# Reading a nanobody interface on cysteine-rich CPCC

The target, the bacterial cysteine-rich protein CPCC: MIKDRIACPCCGFLTLESYGHFDLCEVCFWEDDLLQRVQPDYGGGANVPCLNEARENFRAFGACEREALECVRPPIPEEKGFA

The starting nanobody: QVQLVESGGGSVQAGGSLRLSCAASGNIDSINIMGWFRQAPGKEREGVAALLTSSGRTYYADSVKGRFTVSLDNAKNTVYLQMNSLKPEDTALYYCAAKGRGGRGDSGIYSGFNYWGQGTQVTVSA

Co-folded model of the target and the binder:
């Protein structure tokens, strides 16, 4: 259930089951790479951008990178948190 | 290491249907995305359909939307491509492919696939 989900490091919506297992966030298309999460300027991981860049990208155009724009979706209410 | 084996290809008249199967084995827990690709003679290989293993969400190329359906049977570790209303333009070698978790450098739905089947031929006659 979504209430047991945790926040994506890139977009902040509750889309991940756990950290550090490369879970894919469907809202922004970020893959949760532990190294990129703990070193947010590291660009050599599962994602082409580093986490800081991906966060800026999401704020600017709604995806972790431009190549993911056609793959993302809006968050659902459960992913925004009910509180 | 993941092995993929396709089946179900063949010849059919335009308007007909075929169902492709792709049995996955090995370290399948490492797979994020299952996909189907095709390559017609003289053309580049193109993505046809993809499925996220975590949620089951599906993606389709515009040329096949409404006609093709990708699905996953988790109990059998088998992905299917149901192809309806087939056209001669669908004639191609169809590949099953998988994208492993932690693969470097891609977030697009049809990029970064590391595991490939050998392909199964689909031929659609007018």
């Amino acid at each position: 259930m979504i209430k047991d989900r945790i926040a994506c490091p890139c977009c902040g919506f509750l889309t991940l089951e756990s950290y550090g297992h490369f879970d894919l966030c469907e809202v922004c298309f970020w893959e949760d790479d532990l190294l990129q999460r703990v070193q947010p300027d590291y660009g050599g991981g599962a994602n082409v951008p580093c986490l800081n860049e991906a966060r800026e990208n999401f704020r600017a155009f709604g995806a972790c990178e431009r190549e993911a724009l056609e793959c993302v979706r809006p968050p659902i209410p459960e992913e925004k948190g009910f509180a | 290491q993941v092995q993929l084996v396709e089946s179900g290809g063949g010849s059919v008249q335009a308007g007909g249907s075929l169902r492709l199967s792709c049995a996955a084995s090995g370290n399948i827990d490492s797979i994020n995305i299952m996909g189907w690709f095709r390559q017609a003679p003289g053309k580049e290989r193109e993505g046809v359909a993809a499925l996220l293993t975590s949620s089951g969400r599906t993606y389709y190329a515009d040329s096949v939307k409404g006609r093709f359906t990708v699905s996953l049977d988790n109990a059998k570790n088998t992905v299917y491509l149901q192809m309806n209303s087939l056209k001669p333009e669908d004639t191609a070698l169809y590949y099953c492919a998988a994208k492993g978790r932690g693969g470097r450098g891609d977030s697009g739905i049809y990029s970064g696939f590391n595991y490939w089947g050998q392909g199964t031929q689909v031929t659609v006659s007018a």

The site combines target strands (F22 to L24, F29 to E31), a helical patch (E67 to C71) and loops carrying E26, G44 to V48, E65 and R73. Numbering runs sequentially along each chain, without an antibody scheme. Every structure and binding effect here comes from computation, not experiment. Each round alters the parent, the best nanobody so far, and its swaps are kept only if they improve on it.

## CDR3 and CDR2 against the acidic surface

What follows from S to H at position 107, where serine hydrogen-bonds to target E65? The variant is predicted to bind much more tightly and becomes the parent. H107 keeps that bond, adds one through its backbone, and packs against target N47 and E65. The ring probably fills space that serine left open.

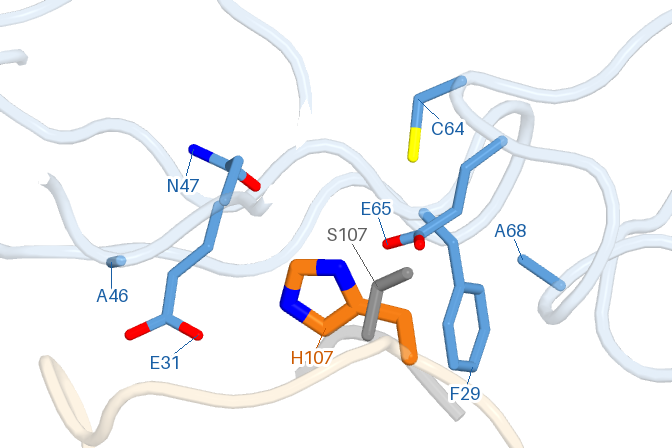
S to H at position 107 near target N47 and E65, with the old side chain gray, the new one orange and target residues blue. In every panel, a dashed line is a polar contact in that particular model; the description keeps to bonds found in a majority of the models.

What about S to A at 55, Y to L at 59, G to Y at 102 and D to V at 106? The old residues hydrogen-bond to target E26, C71 and E31 and rest against E67, respectively. This set underperforms badly in silico, and the model cannot place it reliably. Lost hydroxyls at 55 and 59 may matter, but no swap is isolated.

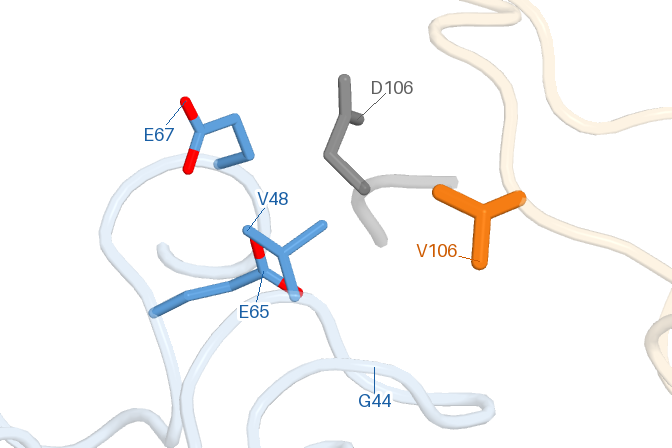
D to V at position 106, overlaid on the parent's pose, near target V48, E65 and E67.

S54 of the binder hydrogen-bonds to target E26, so how does S to R at position 54 fare? Predicted binding is weaker. Arginine forms salt bridges with target E17 and D23, but the E26 bond disappears and binder H107 loses some contact with E65. Those losses may outweigh the new charge pairs.

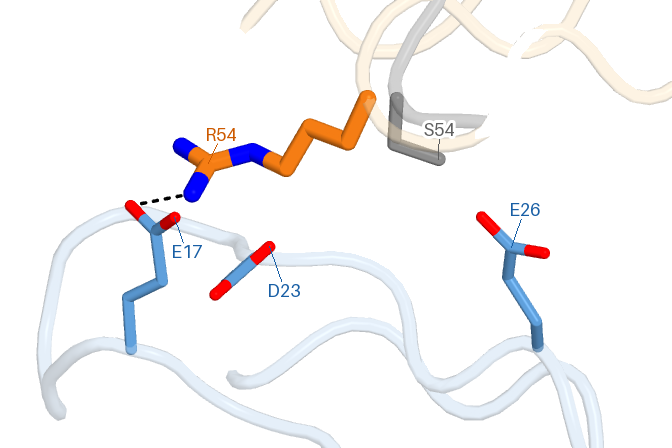
S to R at position 54, with target E17, D23 and E26.

What does G to N at position 108 do, given that glycine only grazes target E67 and C71? It underperforms in silico. Asparagine merely brushes E67, so the contacts explain little. The loop may prefer glycine's flexibility.

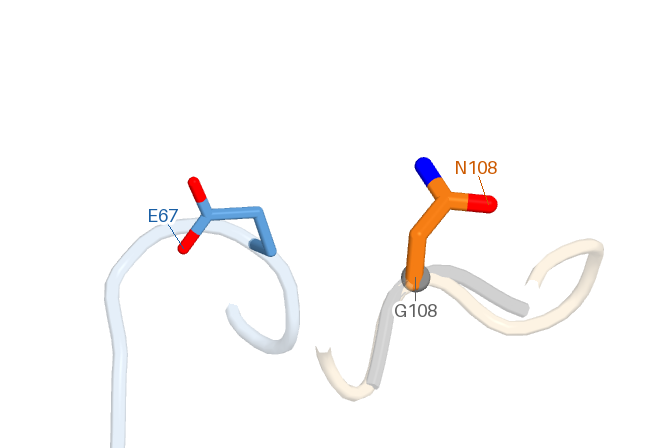
G to N at position 108, beside target E67.

The next round pairs G to K at 102, whose backbone bonds to target E31, with G to H at the lightly touching 108. What results? The pair is predicted to bind far more weakly, and its placement is uncertain. Either new side chain could crowd the loop or restrict its shape.

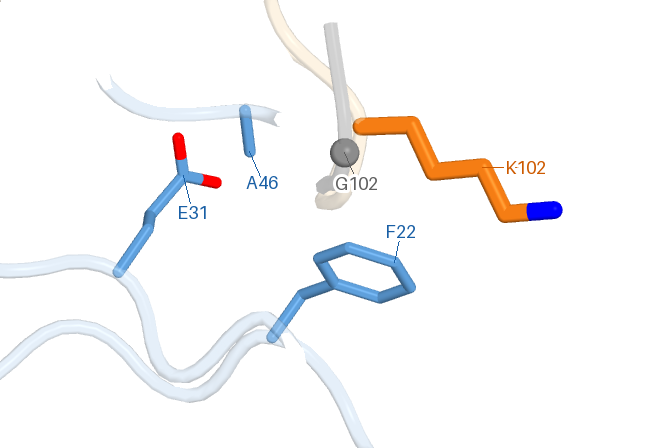
G to K at position 102, with target F22, E31 and A46.

## Across the three loops

Consider L to I at 52, R to S at 57, R to K at 101 and G to F at 102. Binder L52 lies against target E26 and F29, R57 bonds to the C71 and V72 backbone, R101 engages H21, F22 and D23, and G102 bonds to E31. What is the joint effect? The variant underperforms severely in silico and yields no dependable complex. With several anchors changed at once, the cause cannot be assigned.

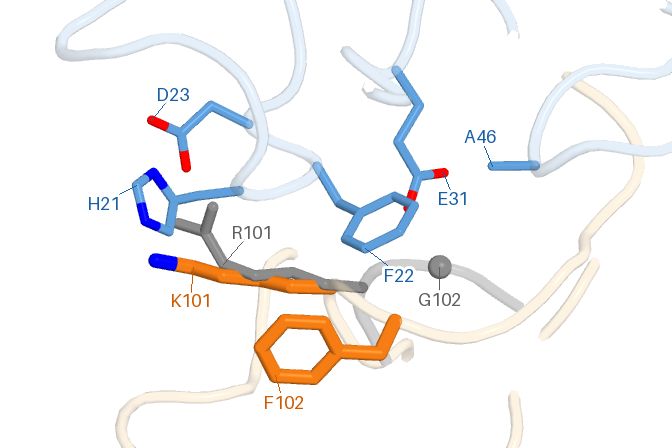
R to K at 101 and G to F at 102, with target H21, F22, D23 and E31.

How about S to K at 54, S to N at 55, Y to V at 59 and G to A at 105? Both serines bond to target E26, the tyrosine holds C71, and the glycine skims A46 and V48. Much weaker binding is predicted, again without a trustworthy docking arrangement. Disturbing the E26 and C71 contacts together is a plausible cause.

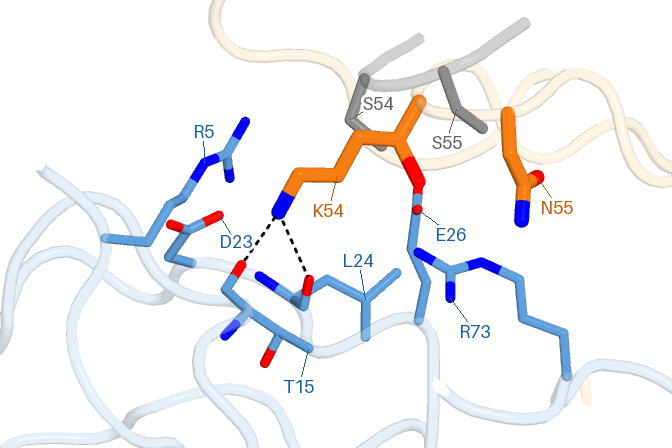
S to K at 54 and S to N at 55, near target D23, L24 and E26.

Binder D106 sits against target E67, acid beside acid. What happens with D to N at position 106? The variant is predicted to bind more weakly. N106 bonds to target E31 and A46 instead, while binder L52 trades F29 for L24 and H107 loses its backbone bond to E65. Removing the charge seems to rearrange the interface without net benefit.

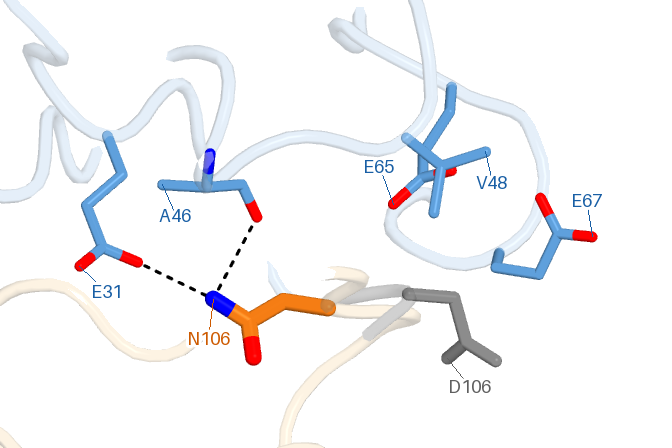
D to N at position 106, with target E31, A46 and E67.

What comes of I to L at 33, L to Y at 52, G to L at 100 and G to V at 103? Of the old residues, only L52 makes substantial contact, with target E26 and F29. The combination falls far short of the parent in silico. Y52 packs on target L24 and F29, while the other new side chains contribute little or no contact. Their bulk may distort the loops.

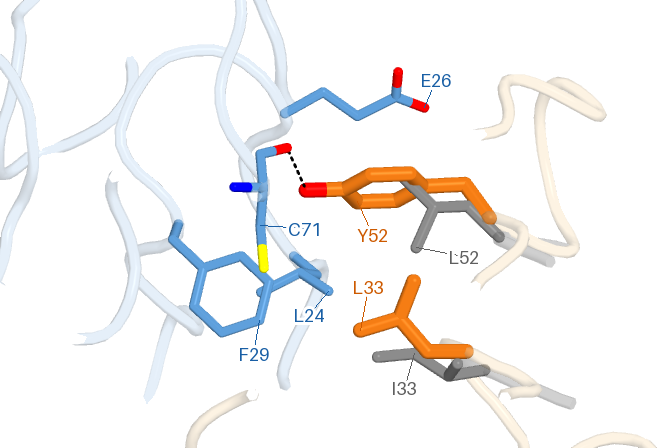
L to Y at 52 and I to L at 33, near target L24, E26 and F29.

Now take N to Q at 32, S to R at 54, R to K at 104 and D to R at 106. Binder N32 grazes target F22, L24 and E31, S54 bonds to E26, R104 to the G44 backbone, and D106 leans on E67. How does this compare? It is predicted to bind more tightly and becomes the parent. Q32 reaches the target's F22 backbone, K104 keeps the G44 bond, and R54 pairs with D23 and bonds to the T15 and L24 backbone, though near the positive R5. R106 forms salt bridges with target E65 and E67. That charge match is an attractive explanation but is not isolated, and R54 alone was unfavorable.

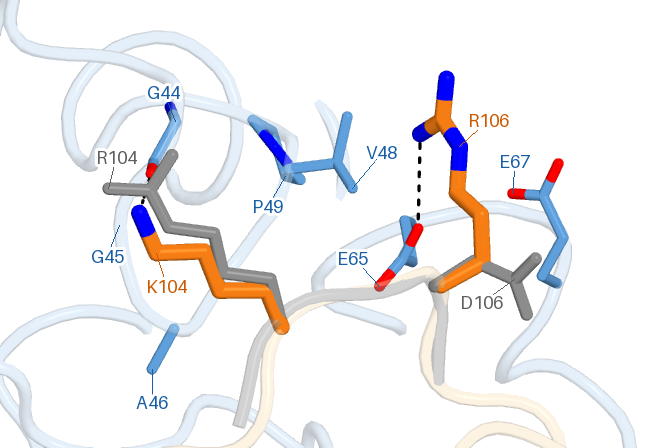
D to R at 106 and R to K at 104, with target G44, V48, E65 and E67.

## Around target F29 and E65

What of I to L at 33, Y to H at 59, R to S at 106 and I to L at 109? Binder I33 skims target F29, Y59 and I109 meet C71, and R106 pairs with E65 and E67. Predicted binding becomes much weaker. H59 shifts to target E70, L109 touches F29 and C71, L33 has no lasting contact, and S106 only brushes A46 and V48. The missing salt bridges are one likely cost.

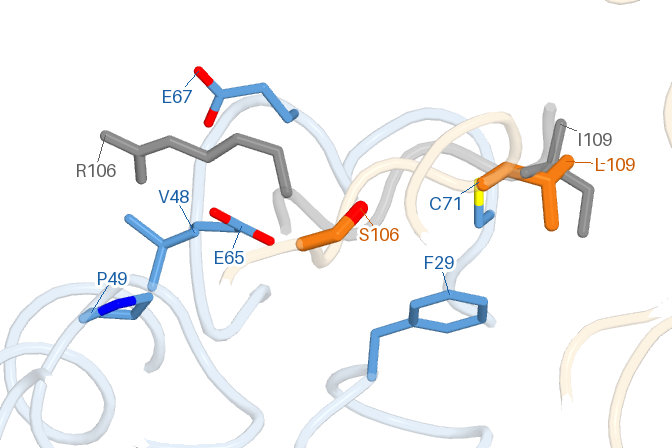
R to S at 106 and I to L at 109, with target F29, E65, E67 and C71.

Binder K99 has no persistent partner, while H107 touches target A46, N47 and E65. What do K to R at 99 and H to S at 107 do together? They strongly outperform the parent in silico and take its place. R99 forms a salt bridge with target E31 and bonds to the A46 backbone. S107 keeps a bond to E65 and packs against V48. In this complex, binder R106 lies against target F29 and E31. Histidine's earlier advantage may depend on its neighbors, though these two swaps cannot be separated.

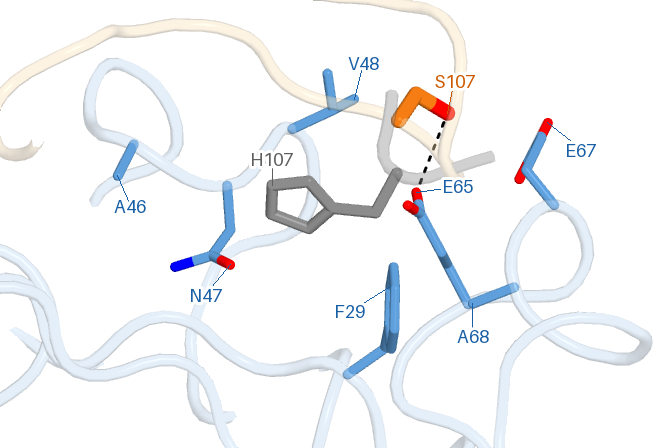
H to S at position 107, with target N47, V48 and E65.

What is the effect of I to V at position 33, which just grazes target L24? The variant is predicted to bind more weakly. Valine makes no stable contact, binder Q32 loses its bond to target L24, and L52 leaves F29. Isoleucine may support its neighbors more than it touches the target.

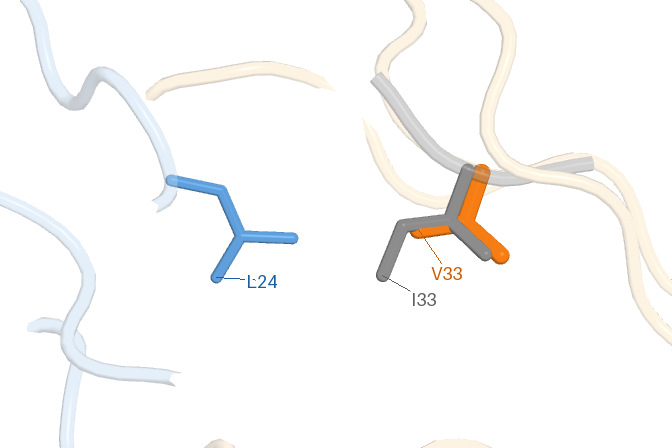
I to V at position 33, beside target L24.

Next come G to E at 103, R to Y at 106, S to A at 107 and I to Y at 109. Binder G103 skims target A46, R106 engages F29, E31, A46 and V48, S107 bonds to E65, and I109 packs against F29 and C71. Where does this lead? The set underperforms heavily in silico. Y106 rests on target V48 and E67, A107 bonds to E65 only through its backbone, and Y109 trades F29 for E70. Losing arginine while placing E103 near target E31 probably worsens the charge match.

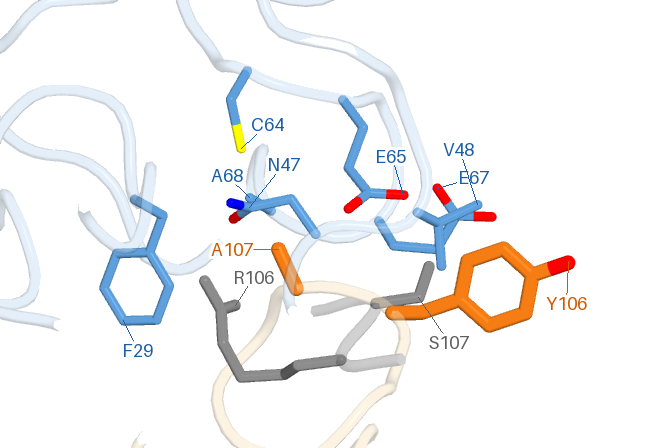
R to Y at 106 and S to A at 107, with target F29, V48, E65 and E67.

## The target backbone at C71 and V72

Binder R57 bonds to the backbone of target C71 and V72 and packs against R73 despite their like charges. How does R to K at position 57 fare? Weaker binding is predicted. Lysine keeps only the V72 bond, and binder L52 and Y59 both lose target F29. Charge alone apparently cannot replace arginine's broad hydrogen-bonding tip.

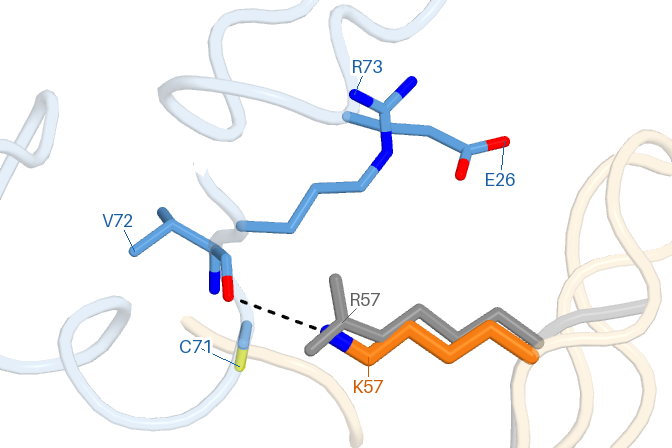
R to K at position 57, with target C71, V72 and R73.

And what of R to L at position 57, starting from those same contacts? It is predicted to bind far more weakly. Leucine still packs against target R73 but cannot donate side-chain hydrogen bonds. The order of arginine, lysine and leucine suggests that those bonds matter more than relief from repulsion.

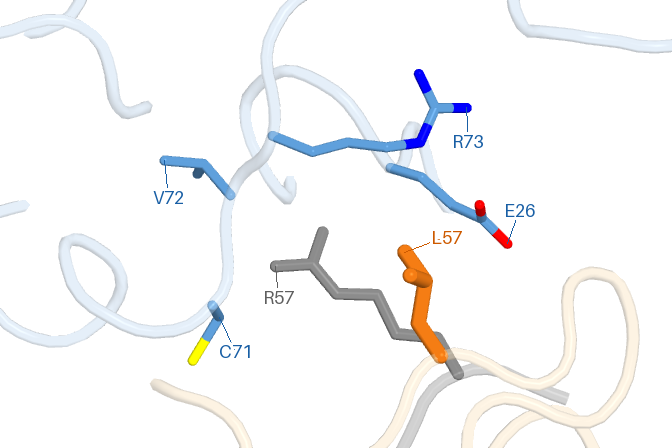
R to L at position 57, with target C71, V72 and R73.

## What this target wants

The best design carries Q32, R54, R99, K104 and R106, with serine restored at 107, and is predicted to bind much more tightly than the start.

Its sequence: QVQLVESGGGSVQAGGSLRLSCAASGNIDSIQIMGWFRQAPGKEREGVAALLTRSGRTYYADSVKGRFTVSLDNAKNTVYLQMNSLKPEDTALYYCAARGRGGKGRSGIYSGFNYWGQGTQVTVSA

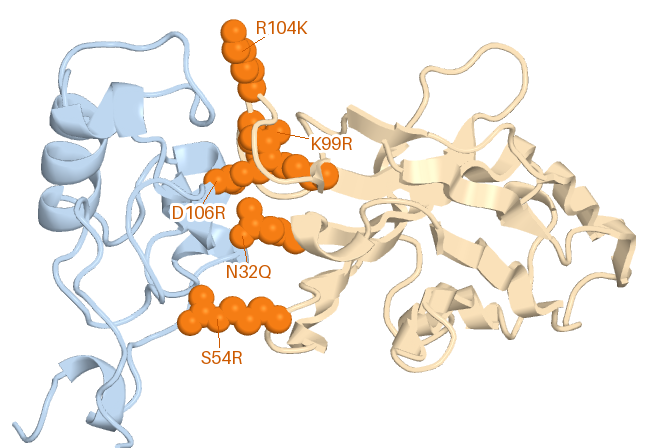
The final complex, target pale blue and binder pale orange, with side chains that differ from the start as orange spheres.

The predictions favor a positively charged CDR3, with R99 and R106 meeting target E31 and R101 meeting D23. They also favor hydrogen-bond donors for exposed target backbone: Q32 for F22 and L24, and R57 and Y59 around C71. Binder L52, Y59 and I109 supply hydrophobic packing on target F29, while the hydroxyls of S55 and S107 serve E26 and E65.

Single swaps support keeping R57, I33 and G108, whereas most other preferences rest on grouped swaps and modelled contacts. The predictions discourage adding bulk at the CDR3 glycines and removing several polar anchors at once. A new salt bridge or hydrogen bond is no guarantee of a predicted gain when existing contacts are lost to make it.